The target was the bacterial addiction module toxin RelE.

Target sequence: MSRIVTFYKTIDGRCPIQYFLDSLPSKVTQKVTWILSLLEDLDVVPSSYFKKLVGTEEIWECRIQFGSNAYRIFCFFVDNSVIVLTHGFIKKSQKIPKYEIEKAEAYRRDFLERRKRHE

Starting antibody Fv, numbered sequentially along each chain: VH: EVQLVESGGGLVKPGGSLRLSCAASGFDFSIRRMNWVRQAPGKGLEWVGRIKSKGAGAPTDYAAPVKGRFTISRDDSKNTLYLQMNSLKSEDTAVYYCTTPAINVKVWNALAYWGQGTLVTVSS VL: QSVLTQPPSVSGAPGQRVTISCTGSSSNIGGGNWVYWYQQLPGTAPKLIIYGNSNRPSGVPDRFSASKSGPSASLAITGLQAEDEADYYCQSDDDSLGDAPVFGTGTKVTVL

Predicted structure:
Amino acid sequence: MSRIVTFYKTIDGRCPIQYFLDSLPSKVTQKVTWILSLLEDLDVVPSSYFKKLVGTEEIWECRIQFGSNAYRIFCFFVDNSVIVLTHGFIKKSQKIPKYEIEKAEAYRRDFLERRKRHE
Amino acid sequence: EVQLVESGGGLVKPGGSLRLSCAASGFDFSIRRMNWVRQAPGKGLEWVGRIKSKGAGAPTDYAAPVKGRFTISRDDSKNTLYLQMNSLKSEDTAVYYCTTPAINVKVWNALAYWGQGTLVTVSS
Amino acid sequence: QSVLTQPPSVSGAPGQRVTISCTGSSSNIGGGNWVYWYQQLPGTAPKLIIYGNSNRPSGVPDRFSASKSGPSASLAITGLQAEDEADYYCQSDDDSLGDAPVFGTGTKVTVL
Repeated sequence: MSRIVTFYKTIDGRCPIQYFLDSLPSKVTQKVTWILSLLEDLDVVPSSYFKKLVGTEEIWECRIQFGSNAYRIFCFFVDNSVIVLTHGFIKKSQKIPKYEIEKAEAYRRDFLERRKRHE
Repeated sequence: EVQLVESGGGLVKPGGSLRLSCAASGFDFSIRRMNWVRQAPGKGLEWVGRIKSKGAGAPTDYAAPVKGRFTISRDDSKNTLYLQMNSLKSEDTAVYYCTTPAINVKVWNALAYWGQGTLVTVSS
Repeated sequence: QSVLTQPPSVSGAPGQRVTISCTGSSSNIGGGNWVYWYQQLPGTAPKLIIYGNSNRPSGVPDRFSASKSGPSASLAITGLQAEDEADYYCQSDDDSLGDAPVFGTGTKVTVL
């Protein structure tokens, strides 16, 4: 059963993941696209590309290595079939900054609260 | 349904100016990068330039033949892309298309949606 | 400006197979940038028929296929039909031009 990857948007219509993707070179965007298609197409995605973020409740990370740069895209599941991408960043140190995690968690809460209001 | 509709084409003398518009509907224009592509009569496709989303800083890039003469801008409140063409030359005669990639993760970098084009004729 | 090289024309009878080559350089196709293909029917805007080297958008018949090898790509049309008569363009991004799109020279497909 395939999944659907979708983009989180803020209530005022901004799309953090889109802005991140727009900032990337074409070859990096190609690799991101390929990895995101694995999320949609494969039942089990290798942990080198997709992994639950340790120490969080529900946040997952897409892991993209290209050249000397390590890129991260945070996301979460809605039901077992929808993956919502929150935002991306370049990992500049061995440790992921706490504020990136907090941002993903805040975006997830906003998404779920707005989804509930439409039920 | 996605729609892109170009307008503002016409006849102009060499050295003149024109402003083209591209009205977008059926998708979230504010997050999309937009391109201009042109096609001289009986010739192939030629990329003209691109503007990225305002969230990415709205940077522009231009093909060498038009750099310094053409300016791309966007008005997200009107869902409209613009091409300001100055110092026009006869070799700028072409149909001008606006085009955008799909947001679909599998077609991200493809030019998936095209308008029907607007003709610019530069002739004395 | 960089250009991808295509033959000016190819032709075939209905039901036959035709192929269209697209040759780039180390700054575009040869450097690993993906290839896209567009069909342009007379008097109309281009339409995307292949993305990401070999994938078809929904609604594009499976008689259209494409592949990429090194600096070159190829579009194949099998079971050629009258409605396939059109101009075809390849496209890739070019590293030396800040990842700008570059198009092929175009190929006219004629159905005999």

All structures and binding effects described here came from computational prediction, not laboratory measurement.

## Variant 1: heavy S53D/light D95L

Heavy S53, in CDR-H2, hydrogen-bonded to target D22 through both side chain and backbone. Light D95, in CDR-L3, formed a salt bridge with target K27. Relative to the starting template, predicted binding deteriorated sharply. The antibody could not be placed reliably on the target. Repulsion between the new aspartate and D22 was a plausible cause, although the two mutations were not separated.

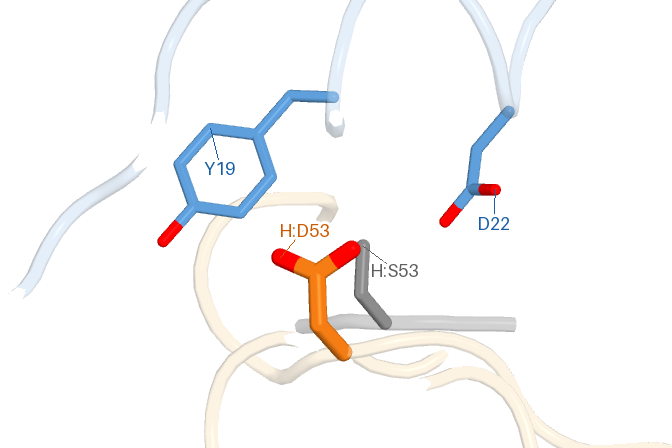
Heavy S53D overlaid on the earlier pose near target Y19 and D22, with the old side chain gray, the new one orange and target residues blue. Only one of the repeated predictions is pictured each time, with dashes for its possible hydrogen bonds; a bond that most other predictions lack is treated as absent in the text.

## Variant 2: heavy W108Y/light N33I

Heavy W108, in CDR-H3, lay against target F7, Q18, L21 and T29, while light N33, in CDR-L1, touched K27. The predicted outcome was a gain of affinity, and this variant became the template. The tyrosine kept contact with Q18 and L21 and hydrogen-bonded to Q18 and D22; the isoleucine still met K27. Nearby, heavy I31 lost its contacts with Q18, and heavy S53 its backbone bond to D22. A smaller ring or a more hydrophobic neighbor for the lysine's carbon chain might have helped, but neither mutation could take sole credit.

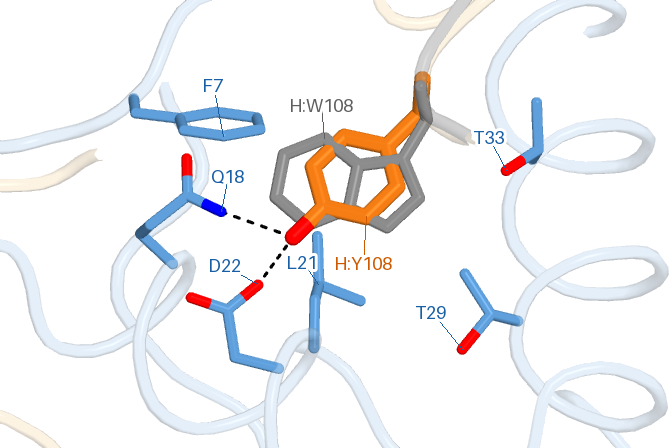
Heavy W108Y with target F7, Q18, L21, D22, T29 and T33.

## Variant 3: heavy K52R/light W34T

Heavy K52 leaned on target D22 and hydrogen-bonded to its backbone. Light W34 covered target Q30 and T33, with a backbone hydrogen bond to Q30. The outcome was a large loss of predicted binding, and the template stayed. The arginine reproduced the lysine's contacts, and the threonine added a bond to Q30, but the ring's packing vanished and the antibody shifted. Losing that broad support probably mattered, though the arginine could also have contributed.

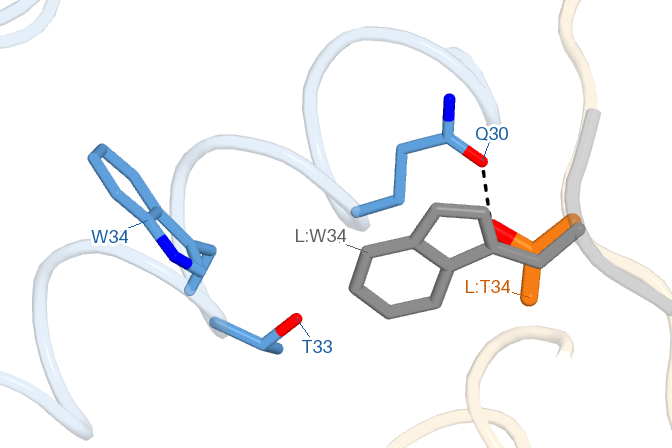
Light W34T with target Q30, T33 and W34.

## Variant 4: heavy I31R

Heavy I31, in CDR-H1, rested against C15 in a target loop. With I31R on the binder, computed binding fell far below the template's. The arginine touched target G13 and C15 and hydrogen-bonded to the G13 backbone, but brought its positive charge close to K9. Repulsion and extra bulk likely outweighed the new bond.

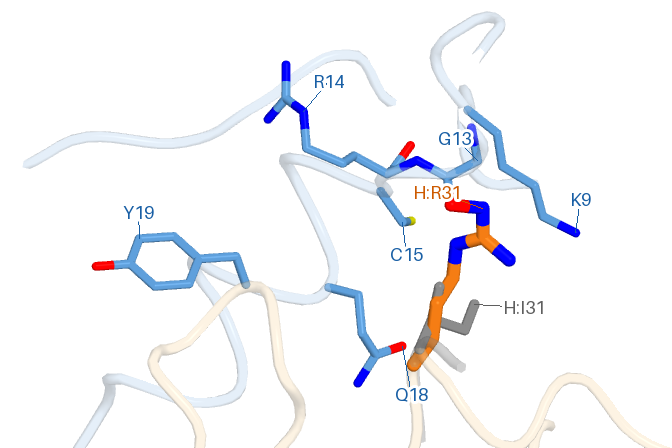
Heavy I31R with target K9, G13, C15, Q18 and Y19.

## Variant 5: heavy S53K

In the template, heavy S53 sat against target Y19. The modeled complex suggested that S53K greatly loosened binding, so it was dropped. The lysine kept the Y19 contact and even formed a salt bridge with D22, so the contacts did not explain the loss. Since variants with either charge here fared badly, the position perhaps needed a small, neutral residue.

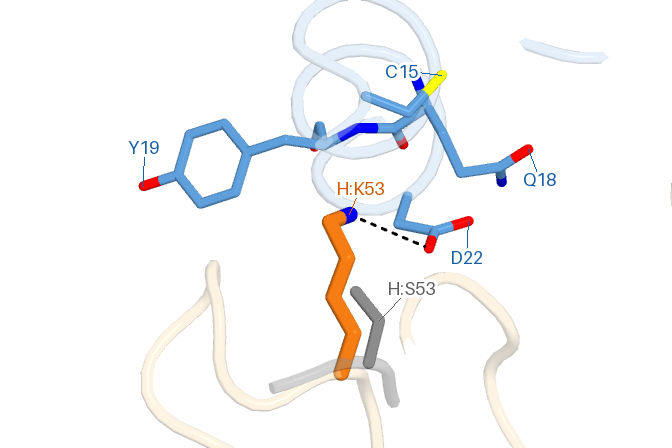
Heavy S53K with target C15, Q18, Y19 and D22.

## Variant 6: heavy D28Q

Heavy D28, in CDR-H1, formed a salt bridge with target K9. Predicted binding remained essentially unchanged, and the template was kept. The glutamine hydrogen-bonded to K9 and the G13 backbone, apparently compensating for the lost charge pair.

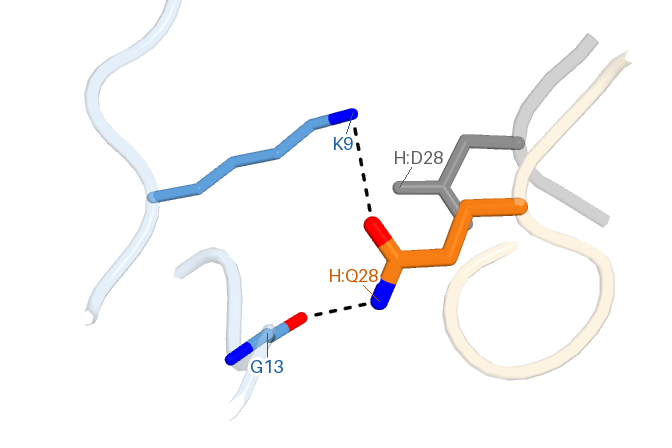
Heavy D28Q with target K9 and G13.

## Variant 7: light D95G

This mutation removed the light-chain side chain that paired with target K27. The prediction was no real change in affinity, and the template stood. Glycine made no lasting contact with the target, suggesting that the salt bridge contributed little, as is common when water competes for both charges.

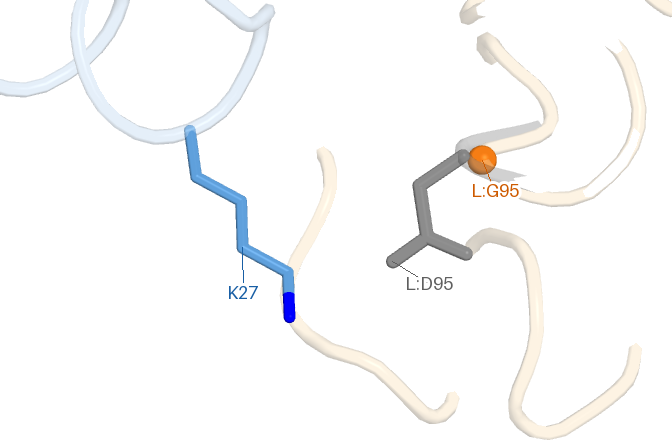
Light D95G with target K27.

## Variant 8: heavy I31F

An aromatic ring replaced the heavy-chain isoleucine beside target C15. The outcome was a loss of predicted binding, and I31 stayed. The phenylalanine reached target K9, C15, Q18 and Y19, but the salt bridge between heavy D28 and K9 broke. As with arginine, a larger residue seemed to disturb the surroundings of K9 despite touching more of the target.

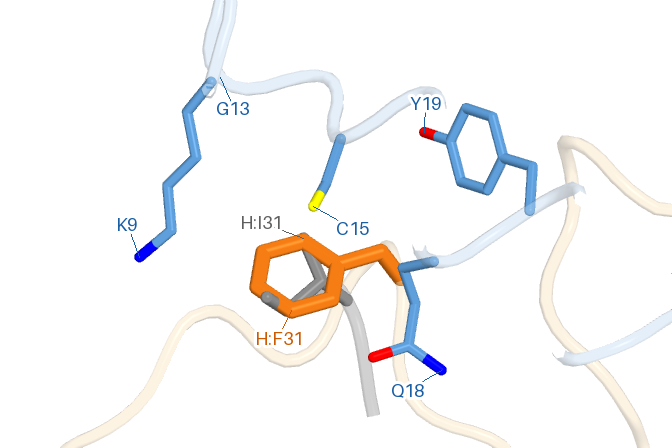
Heavy I31F with target K9, G13, C15, Q18 and Y19.

## Variant 9: light D99N

Light D99, in CDR-L3, touched target P25 and S26 and hydrogen-bonded to the S26 backbone. D99N brought computed binding down against the template and was discarded. The asparagine kept both S26 interactions and lost the P25 contact, but that contact had also disappeared in variants 6 and 7 without cost. The missing negative charge was a likelier cause, since a carboxylate suits the exposed backbone amides at the start of a helix.

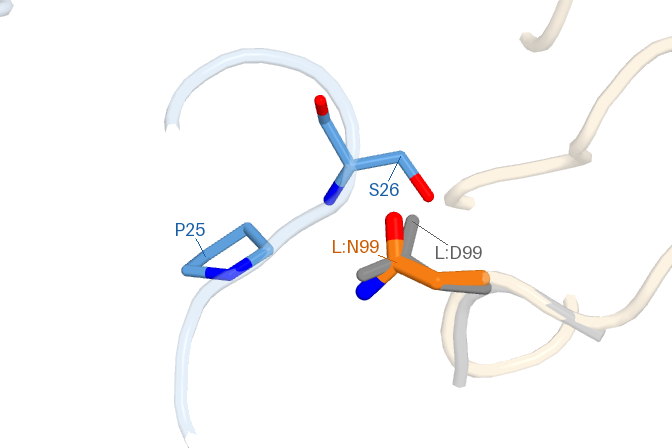
Light D99N with target P25 and S26.

## Variant 10: heavy G55A

Heavy G55, in CDR-H2, only grazed target Y19. The model suggested that G55A loosened binding, so the glycine was retained. Alanine likewise just brushed Y19, and heavy I31 regained contact with Q18, so the contacts offered no explanation. The loop may have needed a backbone shape that glycine adopts more easily.

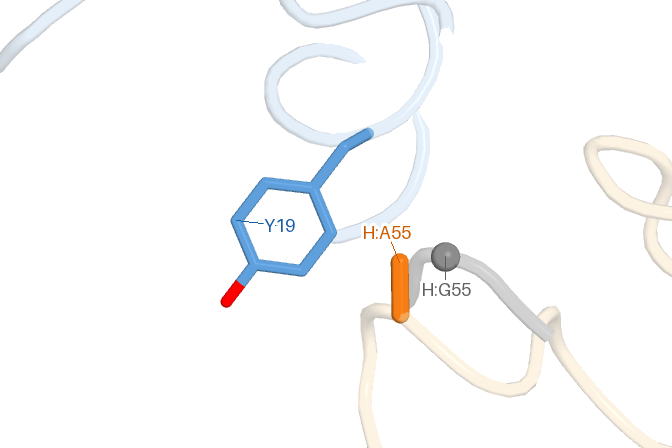
Heavy G55A with target Y19.

## Variant 11: heavy R33K

Heavy R33, in CDR-H1, formed a salt bridge with target D22. Relative to the template, predicted binding improved, and R33K was carried forward. The lysine preserved the bridge and also packed against D22. Its slimmer tip probably fitted better around an aspartate already approached by heavy K52 and Y108.

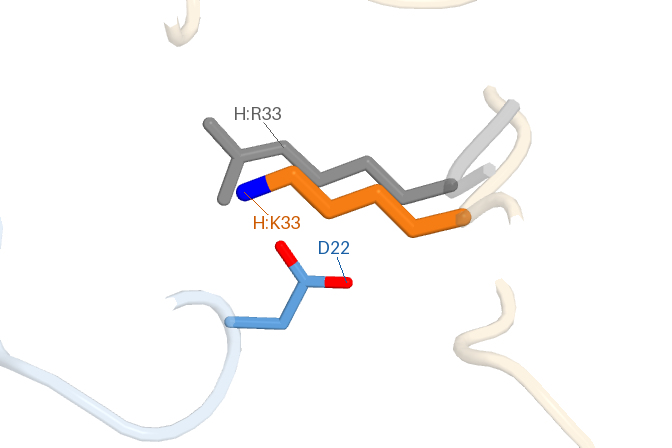
Heavy R33K with target D22.

## Variant 12: heavy A56N

Heavy A56, in CDR-H2, made only glancing contact with target Y19. The predicted outcome was higher affinity, and A56N joined the template. The asparagine settled against Y19 and hydrogen-bonded to its backbone. A short amide was apparently long enough to engage a helix that alanine had scarcely reached.

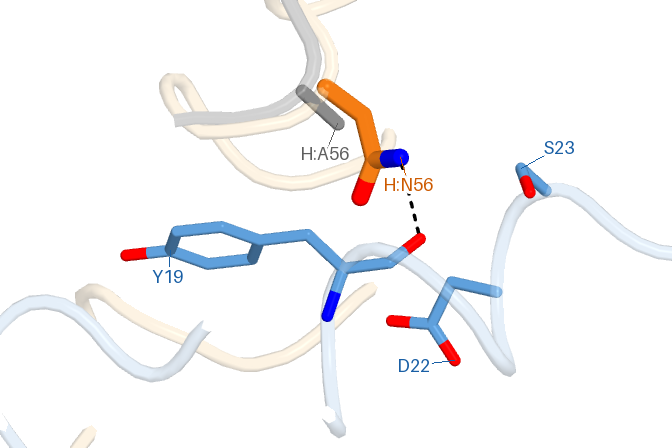
Heavy A56N with target Y19, D22 and S23.

## Variant 13: heavy K33R/light D99F

Heavy K33 packed against target D22 and paired with its charge, while light D99 touched S26 and bonded to its backbone. The outcome was weaker predicted binding, and neither mutation was kept. The arginine maintained the D22 contacts. The phenylalanine lay against P25 and S26 but could not make the hydrogen bond. Both mutations may have hurt, since one reversed an earlier gain and the other removed a favored aspartate.

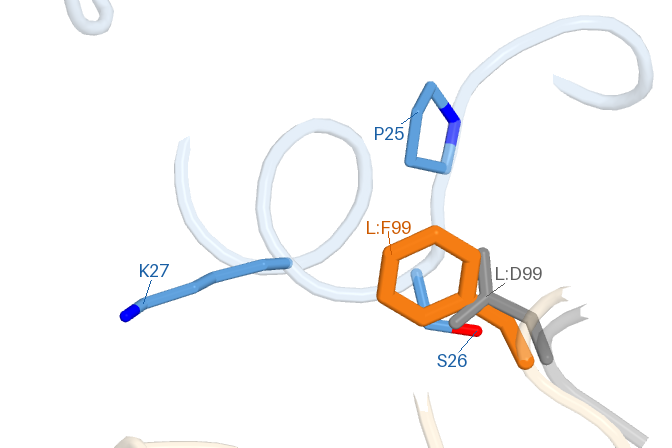
Light D99F with target P25, S26 and K27.

## Variant 14: heavy Y108I

Heavy Y108 hydrogen-bonded to target Q18 and D22 and rested on L21 and T29. With Y108I, computed binding stayed level, and the template kept its tyrosine. The isoleucine lost those bonds and only skimmed L21, T29 and T33. The contacts did not explain this tolerance, which suggested that the tyrosine's hydrogen bonds were dispensable and not necessarily behind the gain in variant 2.

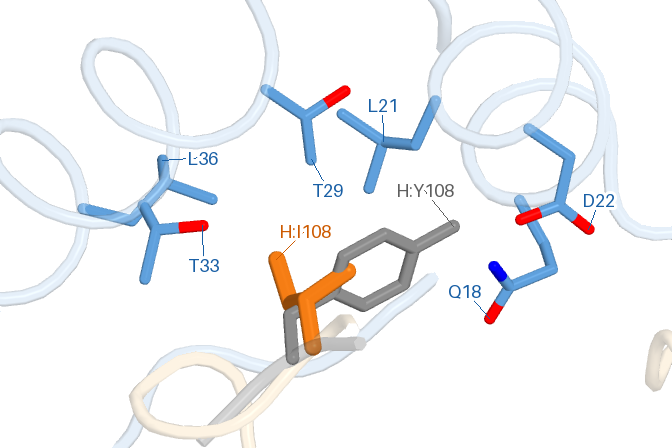
Heavy Y108I with target Q18, L21, D22, T29, T33 and L36.

## Variant 15: heavy K106Y/light D99N

Heavy K106, in CDR-H3, lay along target S37 and E40 and formed a salt bridge with D41; light D99 engaged S26. The modeled complex pointed to looser binding, and the template stayed. The tyrosine kept the packing but traded the salt bridge for a hydrogen bond to E40, while the asparagine bonded to S26 and touched P25. Because D99N alone had already lowered predicted binding, the effect of K106Y remained unresolved.

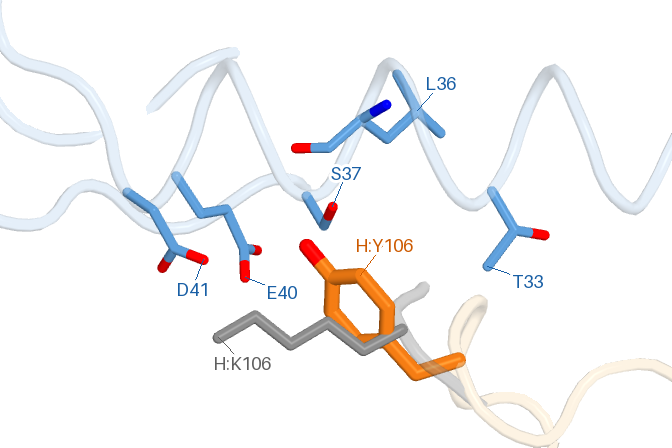
Heavy K106Y with target T33, L36, S37, E40 and D41.

## Variant 16: light D95I

A branched hydrophobic residue replaced the light-chain aspartate paired with target K27. Predicted binding held about steady, and the mutation was not adopted. The isoleucine hardly reached K27, again suggesting that the salt bridge was expendable.

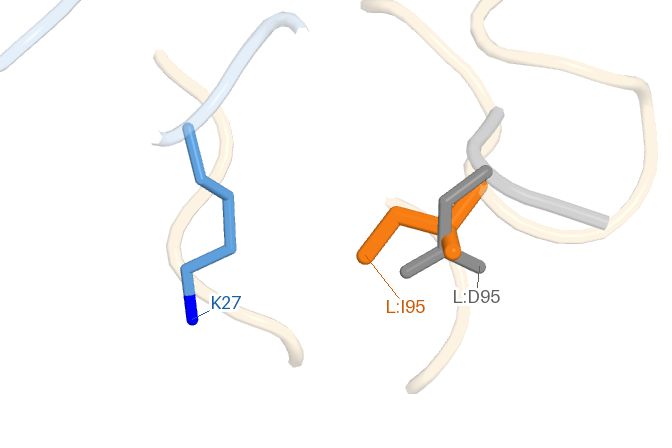
Light D95I with target K27.

## Variant 17: heavy Y108I/light D95T

These mutations removed both the bonds from heavy Y108 to target Q18 and D22 and the salt bridge from light D95 to K27. The prediction was no appreciable change in affinity, leaving the template in place. The isoleucine lightly touched L21, T29, T33 and L36, and the threonine made no persistent contact. The rest of the interface seemed able to absorb both losses together.

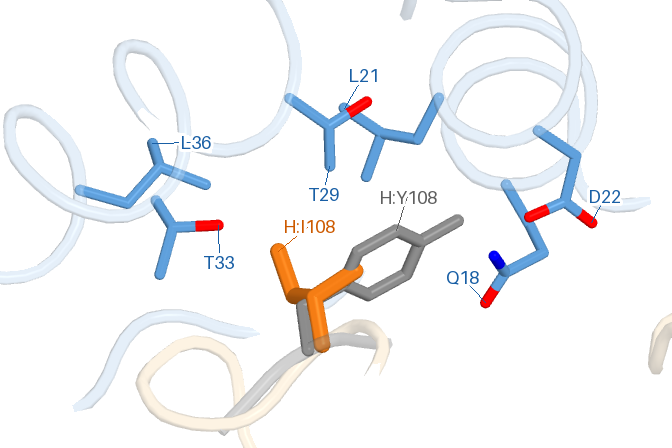
Heavy Y108I with target Q18, L21, D22, T29, T33 and L36.

## The resulting design

The best design was variant 12, carrying heavy R33K/A56N/W108Y and light N33I. It was predicted to bind far better than the start, with a confidently modeled interface.

Its sequence: VH: EVQLVESGGGLVKPGGSLRLSCAASGFDFSIRKMNWVRQAPGKGLEWVGRIKSKGNGAPTDYAAPVKGRFTISRDDSKNTLYLQMNSLKSEDTAVYYCTTPAINVKVYNALAYWGQGTLVTVSS VL: QSVLTQPPSVSGAPGQRVTISCTGSSSNIGGGIWVYWYQQLPGTAPKLIIYGNSNRPSGVPDRFSASKSGPSASLAITGLQAEDEADYYCQSDDDSLGDAPVFGTGTKVTVL

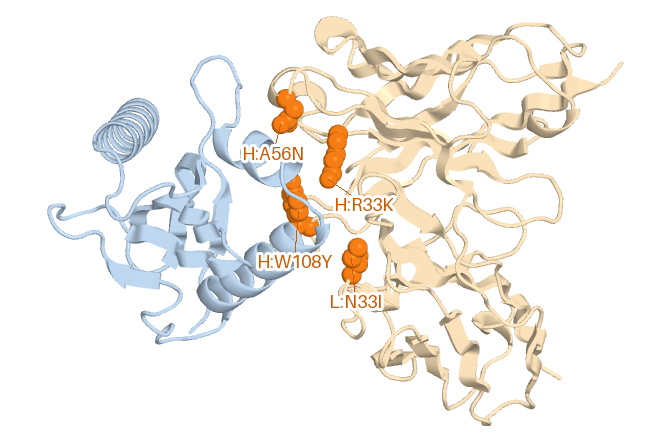
The whole final complex, with the target pale blue, the binder pale orange and side chains that differ from the start as orange spheres.

The predictions favored a close fit around target Y19 and D22: lysine at heavy 33 for the acidic side chain, asparagine at heavy 56 for the Y19 backbone, and the small heavy S53 and G55 alongside. They also favored a compact hydrophobic residue at heavy 31 against C15, and aspartate at light 99 against S26.

Heavy K52 at D22, heavy V105 at V5 and L36, heavy K106 at D41, light I33 at K27 and light W34 over Q30 and T33 also supported the modeled interface, though none was tested alone. Heavy 28 accepted a neutral amide, heavy 108 either tyrosine or isoleucine, and light 95 glycine, isoleucine or threonine.

The predictions argued against bulk or positive charge at heavy 31 near K9, a charged residue at heavy 53, replacing heavy G55 with alanine, and removing the charge of light D99.